# Reading the MlpB interface through a helical minibinder

The surface of MlpB covered by this minibinder ran from a short helix bearing methionine, tyrosine and charged side chains, across a pair of cysteines, to a patch of strands and loops mixing greasy residues with asparagines. MlpB is a protein from Bacteroidota, and the 90-residue binder lay against it with three helices.

Target sequence: MKNSIHLMSSLLIGVALISCNQASKNQENVEKSTIPVESKQPQVEKTEEVFVPVKTYRVGEQVPNDLVCMVNNAFMGKAQIAVPVNGKTYYGCCEMCVYRLNKEENSRMAVDPFSGKKVDKSEAYIVLKKANGEVDYYETEANYHSFTKKM

Starting binder sequence: DSRYRDLYEKFKGEDPEHFIEFLLRNFLRYVREMLELLRRNIRLIREAGGKGARKEIREAIRDFREMIRKHLKLMMEDLMEFFEFLLEQQ

Predicted starting complex, target first:
């Protein structure tokens, strides 16, 4: 459709990869250091499993709060930045998300799809809604199961 | 109001374009993470080998674009509101 005309997103991504030249500057150090140290002993247990979670989450499953960016409402599959606010902990993917979570109460609240009531994201039962990472927040697990019966 | 005071203090002596670079850096990090999720989802669809795999991959890419568009909207809001805040601080 019209938005597909802006597959320039792939072009933008390509440009962004190239313009990540800050990483390129580190390339000199890499070239010099003969780095592939980590590849040297890949049998180190399951380090990559921790860094890149082994567990696959399916649509409809609960996801861990600390793998969700609560500003984008997106399961990221990777540990997010913890943001403590008034004794509760929220999670964001970047510094701007940290700022929003600290300063905007509405970024910390969601609406439970079953009850229509507000729920605090730090205490929510978070469910993967779509494979793209989209999540829903429920006040309780029971609310989620009740919602699925209505569907 | 107070959302941007900390940011204002961080950038008040800087060229305003540094804030644009900061926003861009944050956006690109998000895109990178979402691309990794997309790659994993596409792999899972292919490994499942179902009849609808082509449709599912097309939908995954479309849904990925939607998530990027939502984040870009947040970034553009931050950009606009930050510069409006700067103008008020003249």

Every structure here was computed, and every change in binding is a prediction rather than a measurement. A script chose the edits, and each mutant was compared with the parent sequence, meaning the best design up to that point.

## Helix 2 and its neighbours

The first mutant changed the binder's Leu35 to Ile and Arg65 to Lys. Neither original residue had a steady contact with the target. With the pair in place, predicted binding fell. The replacements made no steady contact either, so the interface offered no explanation.

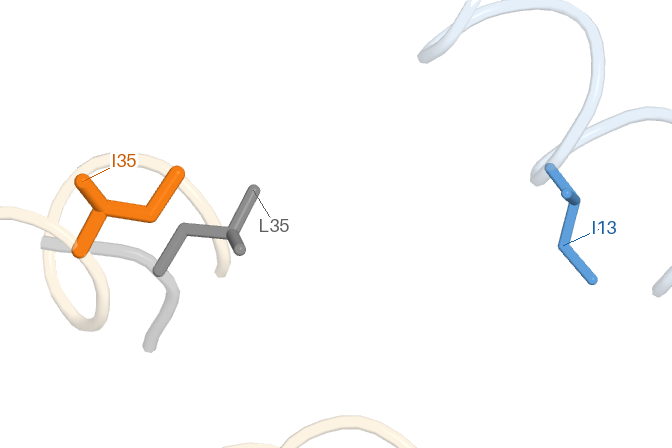
Leu35 to Ile near the target's Ile13, with the old side chain gray, the new one orange and target residues blue. The close-ups each come from a single predicted structure, whose polar contacts are dashed; the text goes by what most predictions agree on, which may be fewer bonds.

Next came Leu7 to Ile and Tyr30 to Thr. Leu7, on helix 1, rested on the target's Met96 and Tyr99, while Tyr30, on helix 2, spanned its Asn72, Met76 and Cys93. Engagement was predicted to be roughly preserved, and the parent sequence was kept. Ile7 held the same partners, but Thr30 reached only Cys93. The pose shifted and the binder's Met34 picked up Asn72, perhaps compensating for the lost ring.

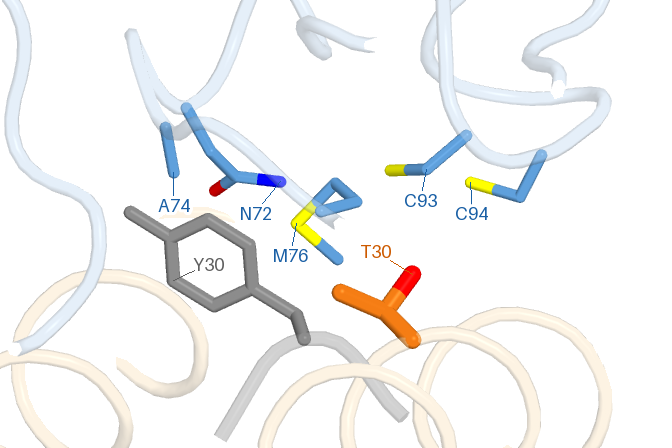
Tyr30 to Thr, with the target's Asn72, Ala74, Met76, Cys93 and Cys94.

Arg40, further along helix 2, only grazed the target's Val54, Lys55 and Thr56. When Arg40 to Phe was applied, modelled binding weakened, and the binder could not be placed with confidence. An aromatic ring may be a poor substitute for a flexible, charged side chain at this partly polar rim.

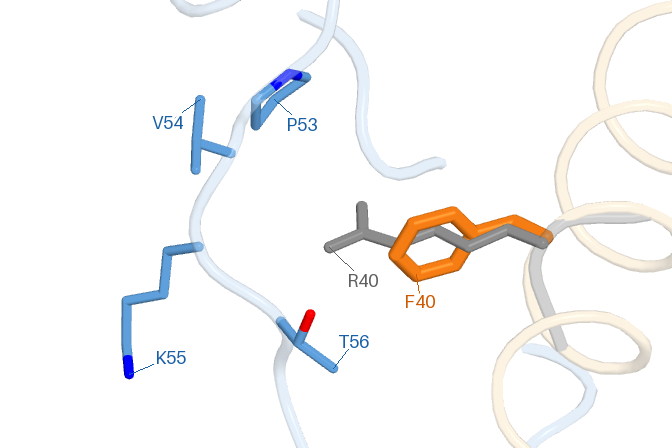
Arg40 to Phe, laid onto the earlier pose beside target residues Pro53 to Thr56.

## Facing the target's strands and loops

One mutant paired Asp6 to Glu with Met67 to His. Asp6 touched the target's Tyr99 and formed a salt bridge with its Lys103, while Met67, on helix 3, lay against its Ala74 and Asn132. Introduced into the parent sequence, the edits produced a large loss in predicted binding and left no reliable pose. Histidine is more polar and less pliable than methionine and may have fitted badly, though the longer acid at position 6 could also have contributed.

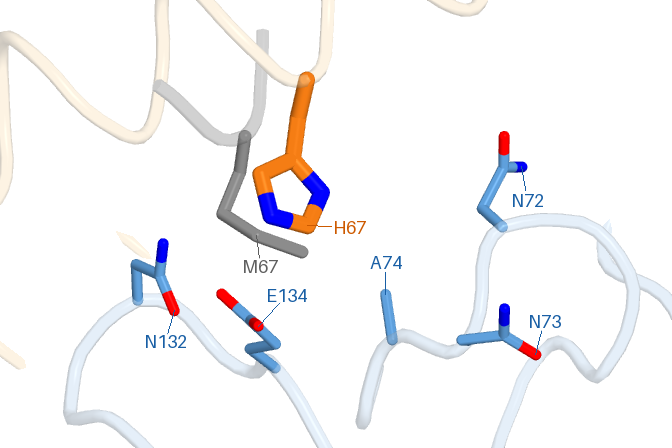
Met67 to His, with the target's Asn72, Asn73, Ala74, Asn132 and Glu134.

Another combined Val31 to Ala, at a position with no steady target contact, and Met67 to Trp, again over Ala74 and Asn132. This variant's predicted engagement faded sharply, and its placement was also uncertain. Tryptophan may be too bulky here, or the smaller alanine may have loosened the binder's own packing.

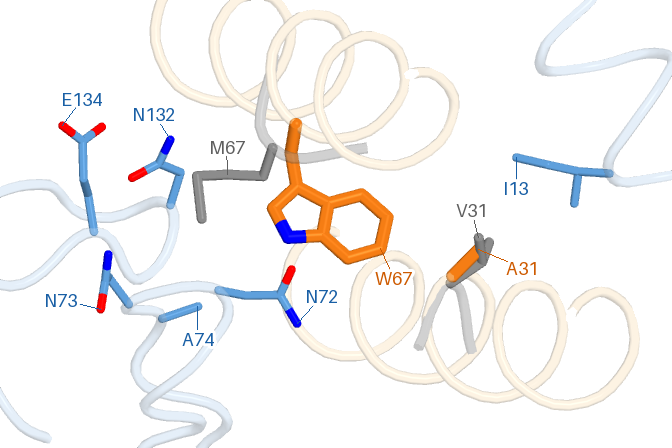
Met67 to Trp and Val31 to Ala, laid onto the earlier pose with target residues including Ile13, Ala74 and Asn132.

Leu37 to Phe enlarged a helix 2 residue that sat against the target's Phe75. The mutant was a weaker predicted binder. Its ring kept Phe75 and also reached Asn132 and Gly133. Elsewhere, the binder's Arg29 gained a hydrogen bond to the backbone of the target's Cys93, while Asp6 lost its contact with Tyr99. Touching more residues did not help, possibly because the ring crowded a spot that leucine already filled.

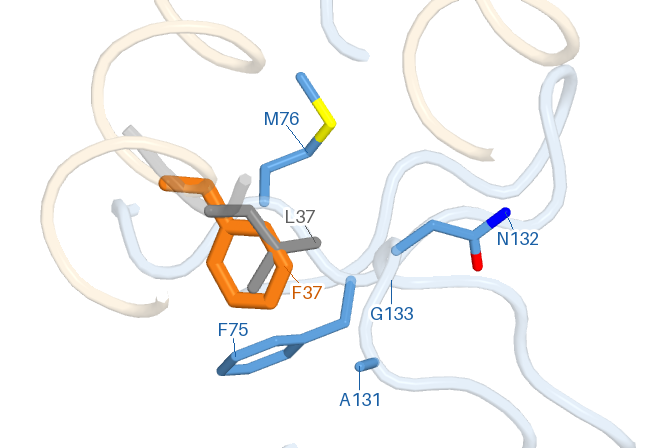
Leu37 to Phe, with the target's Phe75, Met76, Ala131, Asn132 and Gly133.

Leu44, which only brushed the target's Thr56, was changed to Tyr. With tyrosine in place, computed binding dropped. The new side chain came no closer to a real contact with Thr56, and the cause of the drop was unclear.

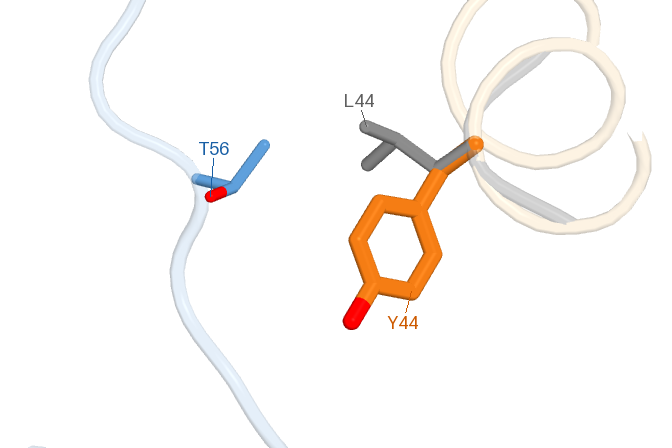
Leu44 to Tyr beside the target's Thr56.

## Around the target's Met76

Tyr30 to Phe removed the hydroxyl from the ring lying on the target's Asn72, Met76 and Cys93. It came with Arg65 to Leu, at a position without steady contact. Predicted engagement was about the same, so the parent sequence stayed. In a shifted pose, Phe30 kept Asn72 and Met76 but not Cys93, and the binder's Asn26 lost its hydrogen bond to the backbone of the target's Met96. The hydroxyl appeared dispensable.

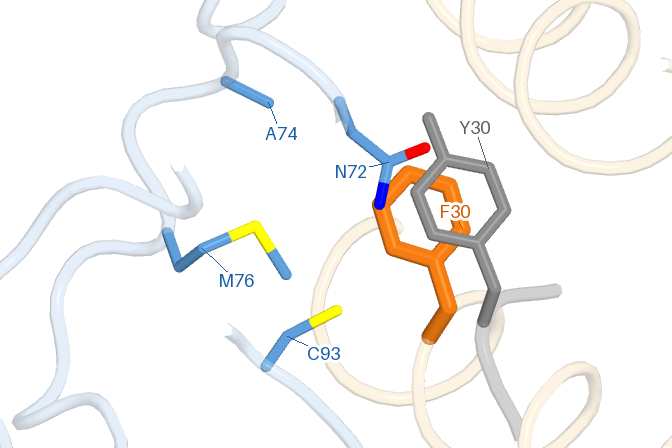
Tyr30 to Phe, with the target's Asn72, Ala74, Met76 and Cys93.

Glu33 to Lys reversed the charge of a residue resting on the target's Met76, and Leu35 to His altered one with no steady partner. When both were applied, modelled binding weakened. Lys33 still touched Met76 but sat near the target's Lys78, where like charges may have repelled. The pose moved, costing the binder's Asn26 and Asn41 their hydrogen bonds to the target backbone at Glu95, Met96 and Ala131. His35 found no partner, but could share the blame.

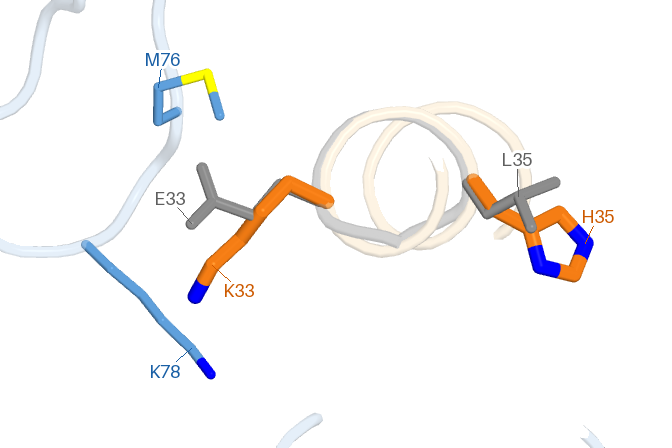
Glu33 to Lys and Leu35 to His, with the target's Met76 and Lys78.

## The far end of helix 3

Glu81 to Gly removed a side chain that had no steady contact with the target. The edit produced a gain in predicted binding, and this mutant became the parent sequence. Gly81 made no steady contact either. Glycine usually destabilizes a helix, and the contacts did not explain why it helped here.

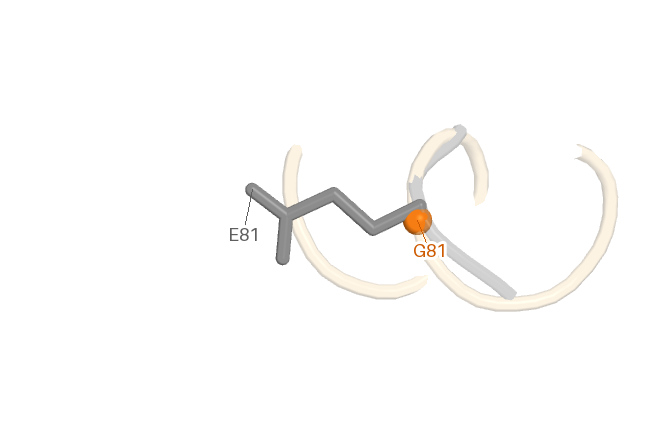
Glu81 to Gly, with no target residue close enough to be drawn.

Met80 to Arg and Phe83 to Arg then replaced two hydrophobic residues, neither steadily touching the target. The variant's predicted engagement intensified, and both edits were carried forward. In a shifted pose, the binder met the target's N-terminal stretch: Arg80 lay on Leu12, while Arg83 lay on Ile5 and Met8 and hydrogen-bonded to Ser9. The binder's Pro16, Phe19 and Ile20 also touched this stretch. Arginine's long stem and polar tip may suit such a mixed surface, but neither edit was tested alone.

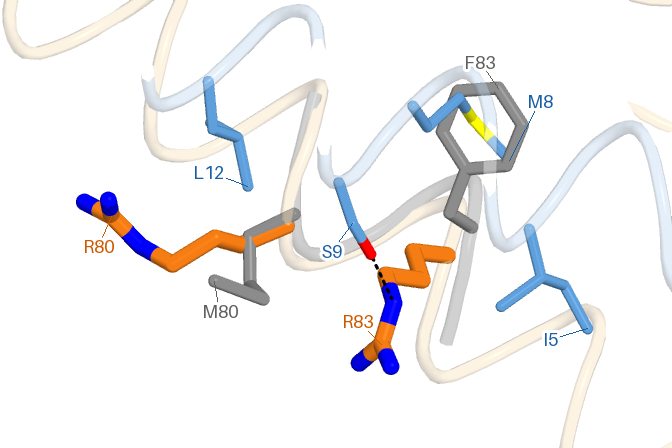
Met80 to Arg and Phe83 to Arg, with the target's Ile5, Met8, Ser9 and Leu12.

Arg83 to Lys and Leu86 to Gln altered that same patch, where Arg83 held the contacts just described and Leu86 touched the target's Met1, Ile5 and Met8. The mutant was predicted to bind about equally well and was not adopted. Lys83 only skimmed Met1 and Ile5, Gln86 had no steady partner, and Pro16, Phe19 and Ile20 let go. As the pose moved, the binder's Leu24 met the target's Leu12, and Glu33 hydrogen-bonded to its Gln80. The particular N-terminal contacts therefore seemed to matter little.

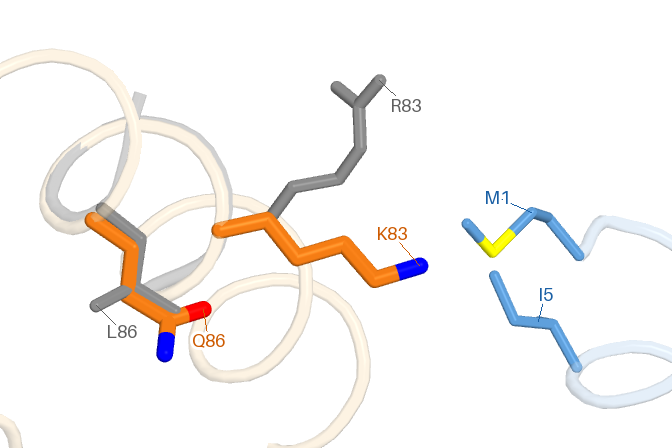
Arg83 to Lys and Leu86 to Gln, with the target's Met1 and Ile5.

## From the target's helix to its Asn132 loop

Asp78 to Ser shortened and neutralized a helix 3 residue that touched the target's Met96 and formed a salt bridge with its Arg100. With serine in place, predicted binding fell steeply, and no dependable pose emerged. This was a lone edit, which suggests that the charge pair was an anchor a small hydroxyl could not replace.

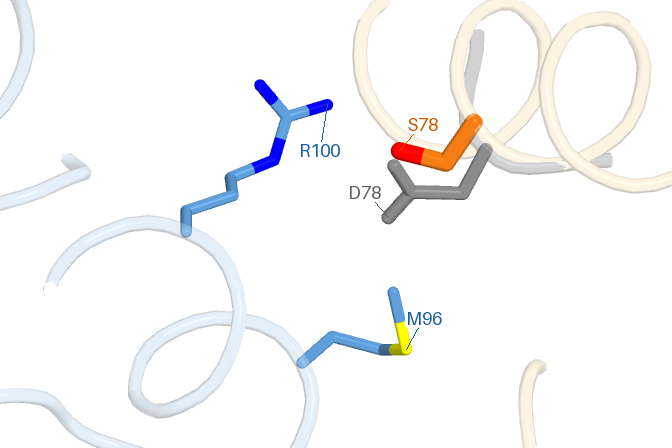
Asp78 to Ser, laid onto the earlier pose with the target's Met96 and Arg100.

Arg29 to Tyr arrived with Tyr30 to Ile. In the current parent sequence, Arg29 hydrogen-bonded to the backbone of the target's Cys93, and Tyr30 lay on its Asn72 and Met76. Engagement was predicted to be severely impaired. Tyr29 rested on Cys93 and Cys94 without the hydrogen bond, and Ile30 reached only Cys93. Other contacts rearranged, with the binder's Lys10 pairing with the target's Glu95 and Arg3 slipping off Arg100. Since a mutant carrying Thr30 had tolerated losing the ring, position 29 was the likelier culprit.

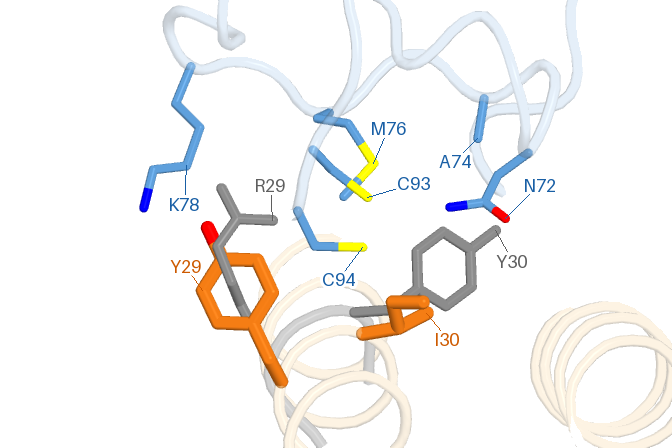
Arg29 to Tyr and Tyr30 to Ile, with target residues including Asn72, Met76, Cys93 and Cys94.

Asp63 to Arg was combined with Leu72 to Ala. Asp63 touched the target's Asn132 and hydrogen-bonded to it through the binder's backbone, while Leu72 touched the target's Ser19. When these edits were applied, modelled binding weakened greatly. Arg63 lay on Ala131 and Asn132 without that bond, Ala72 had no steady contact, and the pose shifted. The longer, oppositely charged side chain may have disturbed the fit at this loop, or trimming leucine may have unsettled the binder's fold.

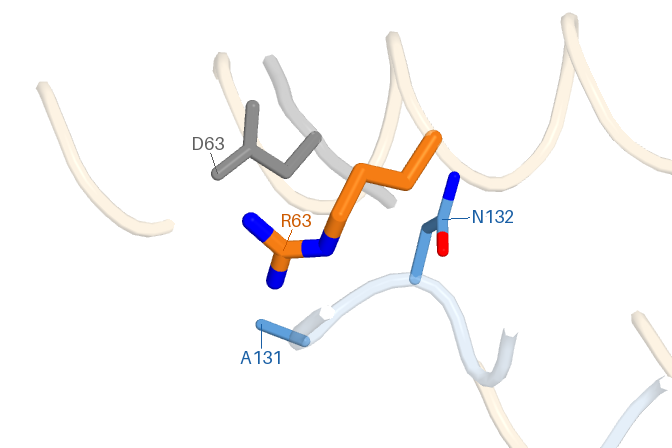
Asp63 to Arg, with the target's Ala131 and Asn132.

## Helix 1 and the middle of the interface

Tyr8 to Met changed a helix 1 residue that touched the target's Met1. It produced a loss in predicted binding. The new methionine had no steady contact, and the pose changed. The binder's Tyr4 now met the target's Met96 and Arg100, but Arg3 no longer lay against Tyr99, Arg100 or Lys103. The tyrosine may have helped to position helix 1.

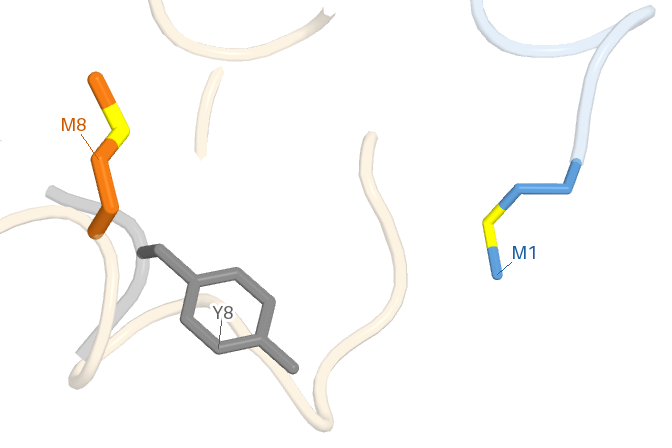
Tyr8 to Met beside the target's Met1.

Arg29 to Lys kept the positive charge on the residue bonded to the backbone of the target's Cys93. This variant's predicted engagement intensified, and it became the parent sequence. Lys29 retained the hydrogen bond, and the binder's Glu33 gained one to the target's Gln80, while a few contacts elsewhere lapsed, including Arg83 with Ser9. The slimmer donor may have fitted better, though the contacts did not fully explain the gain.

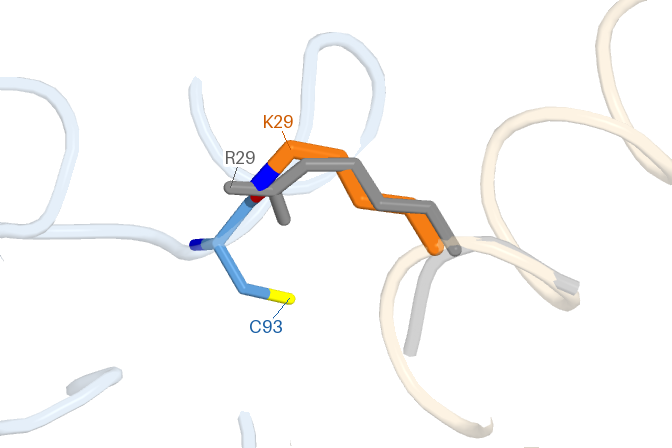
Arg29 to Lys beside the target's Cys93.

Lys29 to Ser came with Met67 to Gln. Lys29 held the Cys93 hydrogen bond, and Met67 lay on the target's Ala74, Asn132 and Glu134. The mutant was a far weaker predicted binder. Ser29 had no steady contact, Gln67 kept only Asn132, and the binder's Asn26 stopped resting on the target's Met96. Serine was probably too short and glutamine perhaps too polar, but their effects could not be separated.

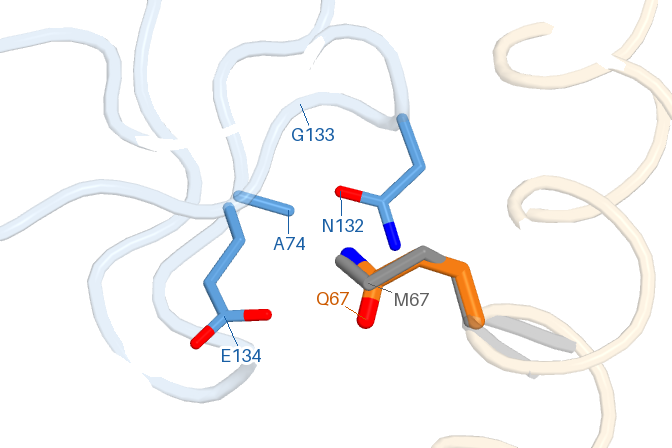
Met67 to Gln, with the target's Ala74, Asn132, Gly133 and Glu134.

## What MlpB asks of a binder

The best design carried Arg29 to Lys, Met80 to Arg, Glu81 to Gly and Phe83 to Arg. It was predicted to bind far better than the starting design, with a confidently modelled interface.

Final binder sequence: DSRYRDLYEKFKGEDPEHFIEFLLRNFLKYVREMLELLRRNIRLIREAGGKGARKEIREAIRDFREMIRKHLKLMMEDLRGFREFLLEQQ

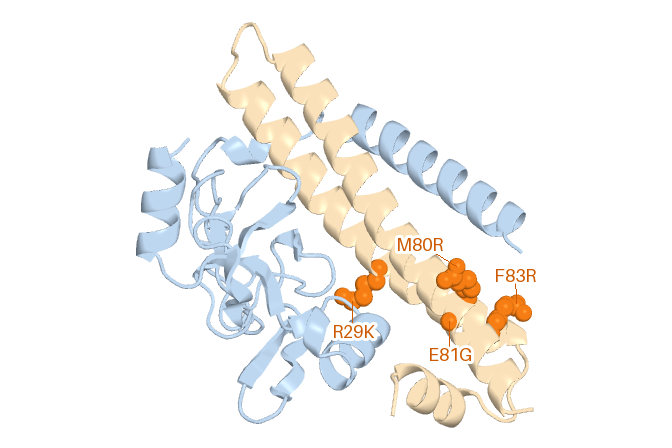
The final complex, with the target pale blue, the binder pale orange and side chains that differ from the start shown as orange spheres.

At the target's helix, the predictions favor an acid at binder position 78 facing Arg100. In the best model, the binder's Glu77 also paired with Arg100, Asp1 and Asp6 with Lys103, and Arg3 with Glu104. Its hydrophobic Leu7, Phe22 and Leu23 covered the target's Met96. Its Asn26 and Asn41 hydrogen-bonded to the target backbone and His71 to Asn72, although these three were never edited.

Across the strands and loops, they favor a long, positively charged donor at binder position 29 for the target's Cys93 backbone, with lysine ahead of arginine, and leucine at 37 against Phe75. They also favor keeping Met67 over Ala74, Asp63 at Asn132 and Glu33 near Lys78 and Gln80, though that evidence came from paired edits. Position 30 was more forgiving. The gains at 80, 81 and 83 teach less, since none of these residues belonged to the final modelled interface.

The predictions argue against removing the acid at 78, placing aromatic rings at 37, 40 or 44, and swapping Tyr8 for methionine. More tentatively, they disfavor a positive charge at 33 or 63, tyrosine or serine at 29, and bulky or polar replacements for Met67.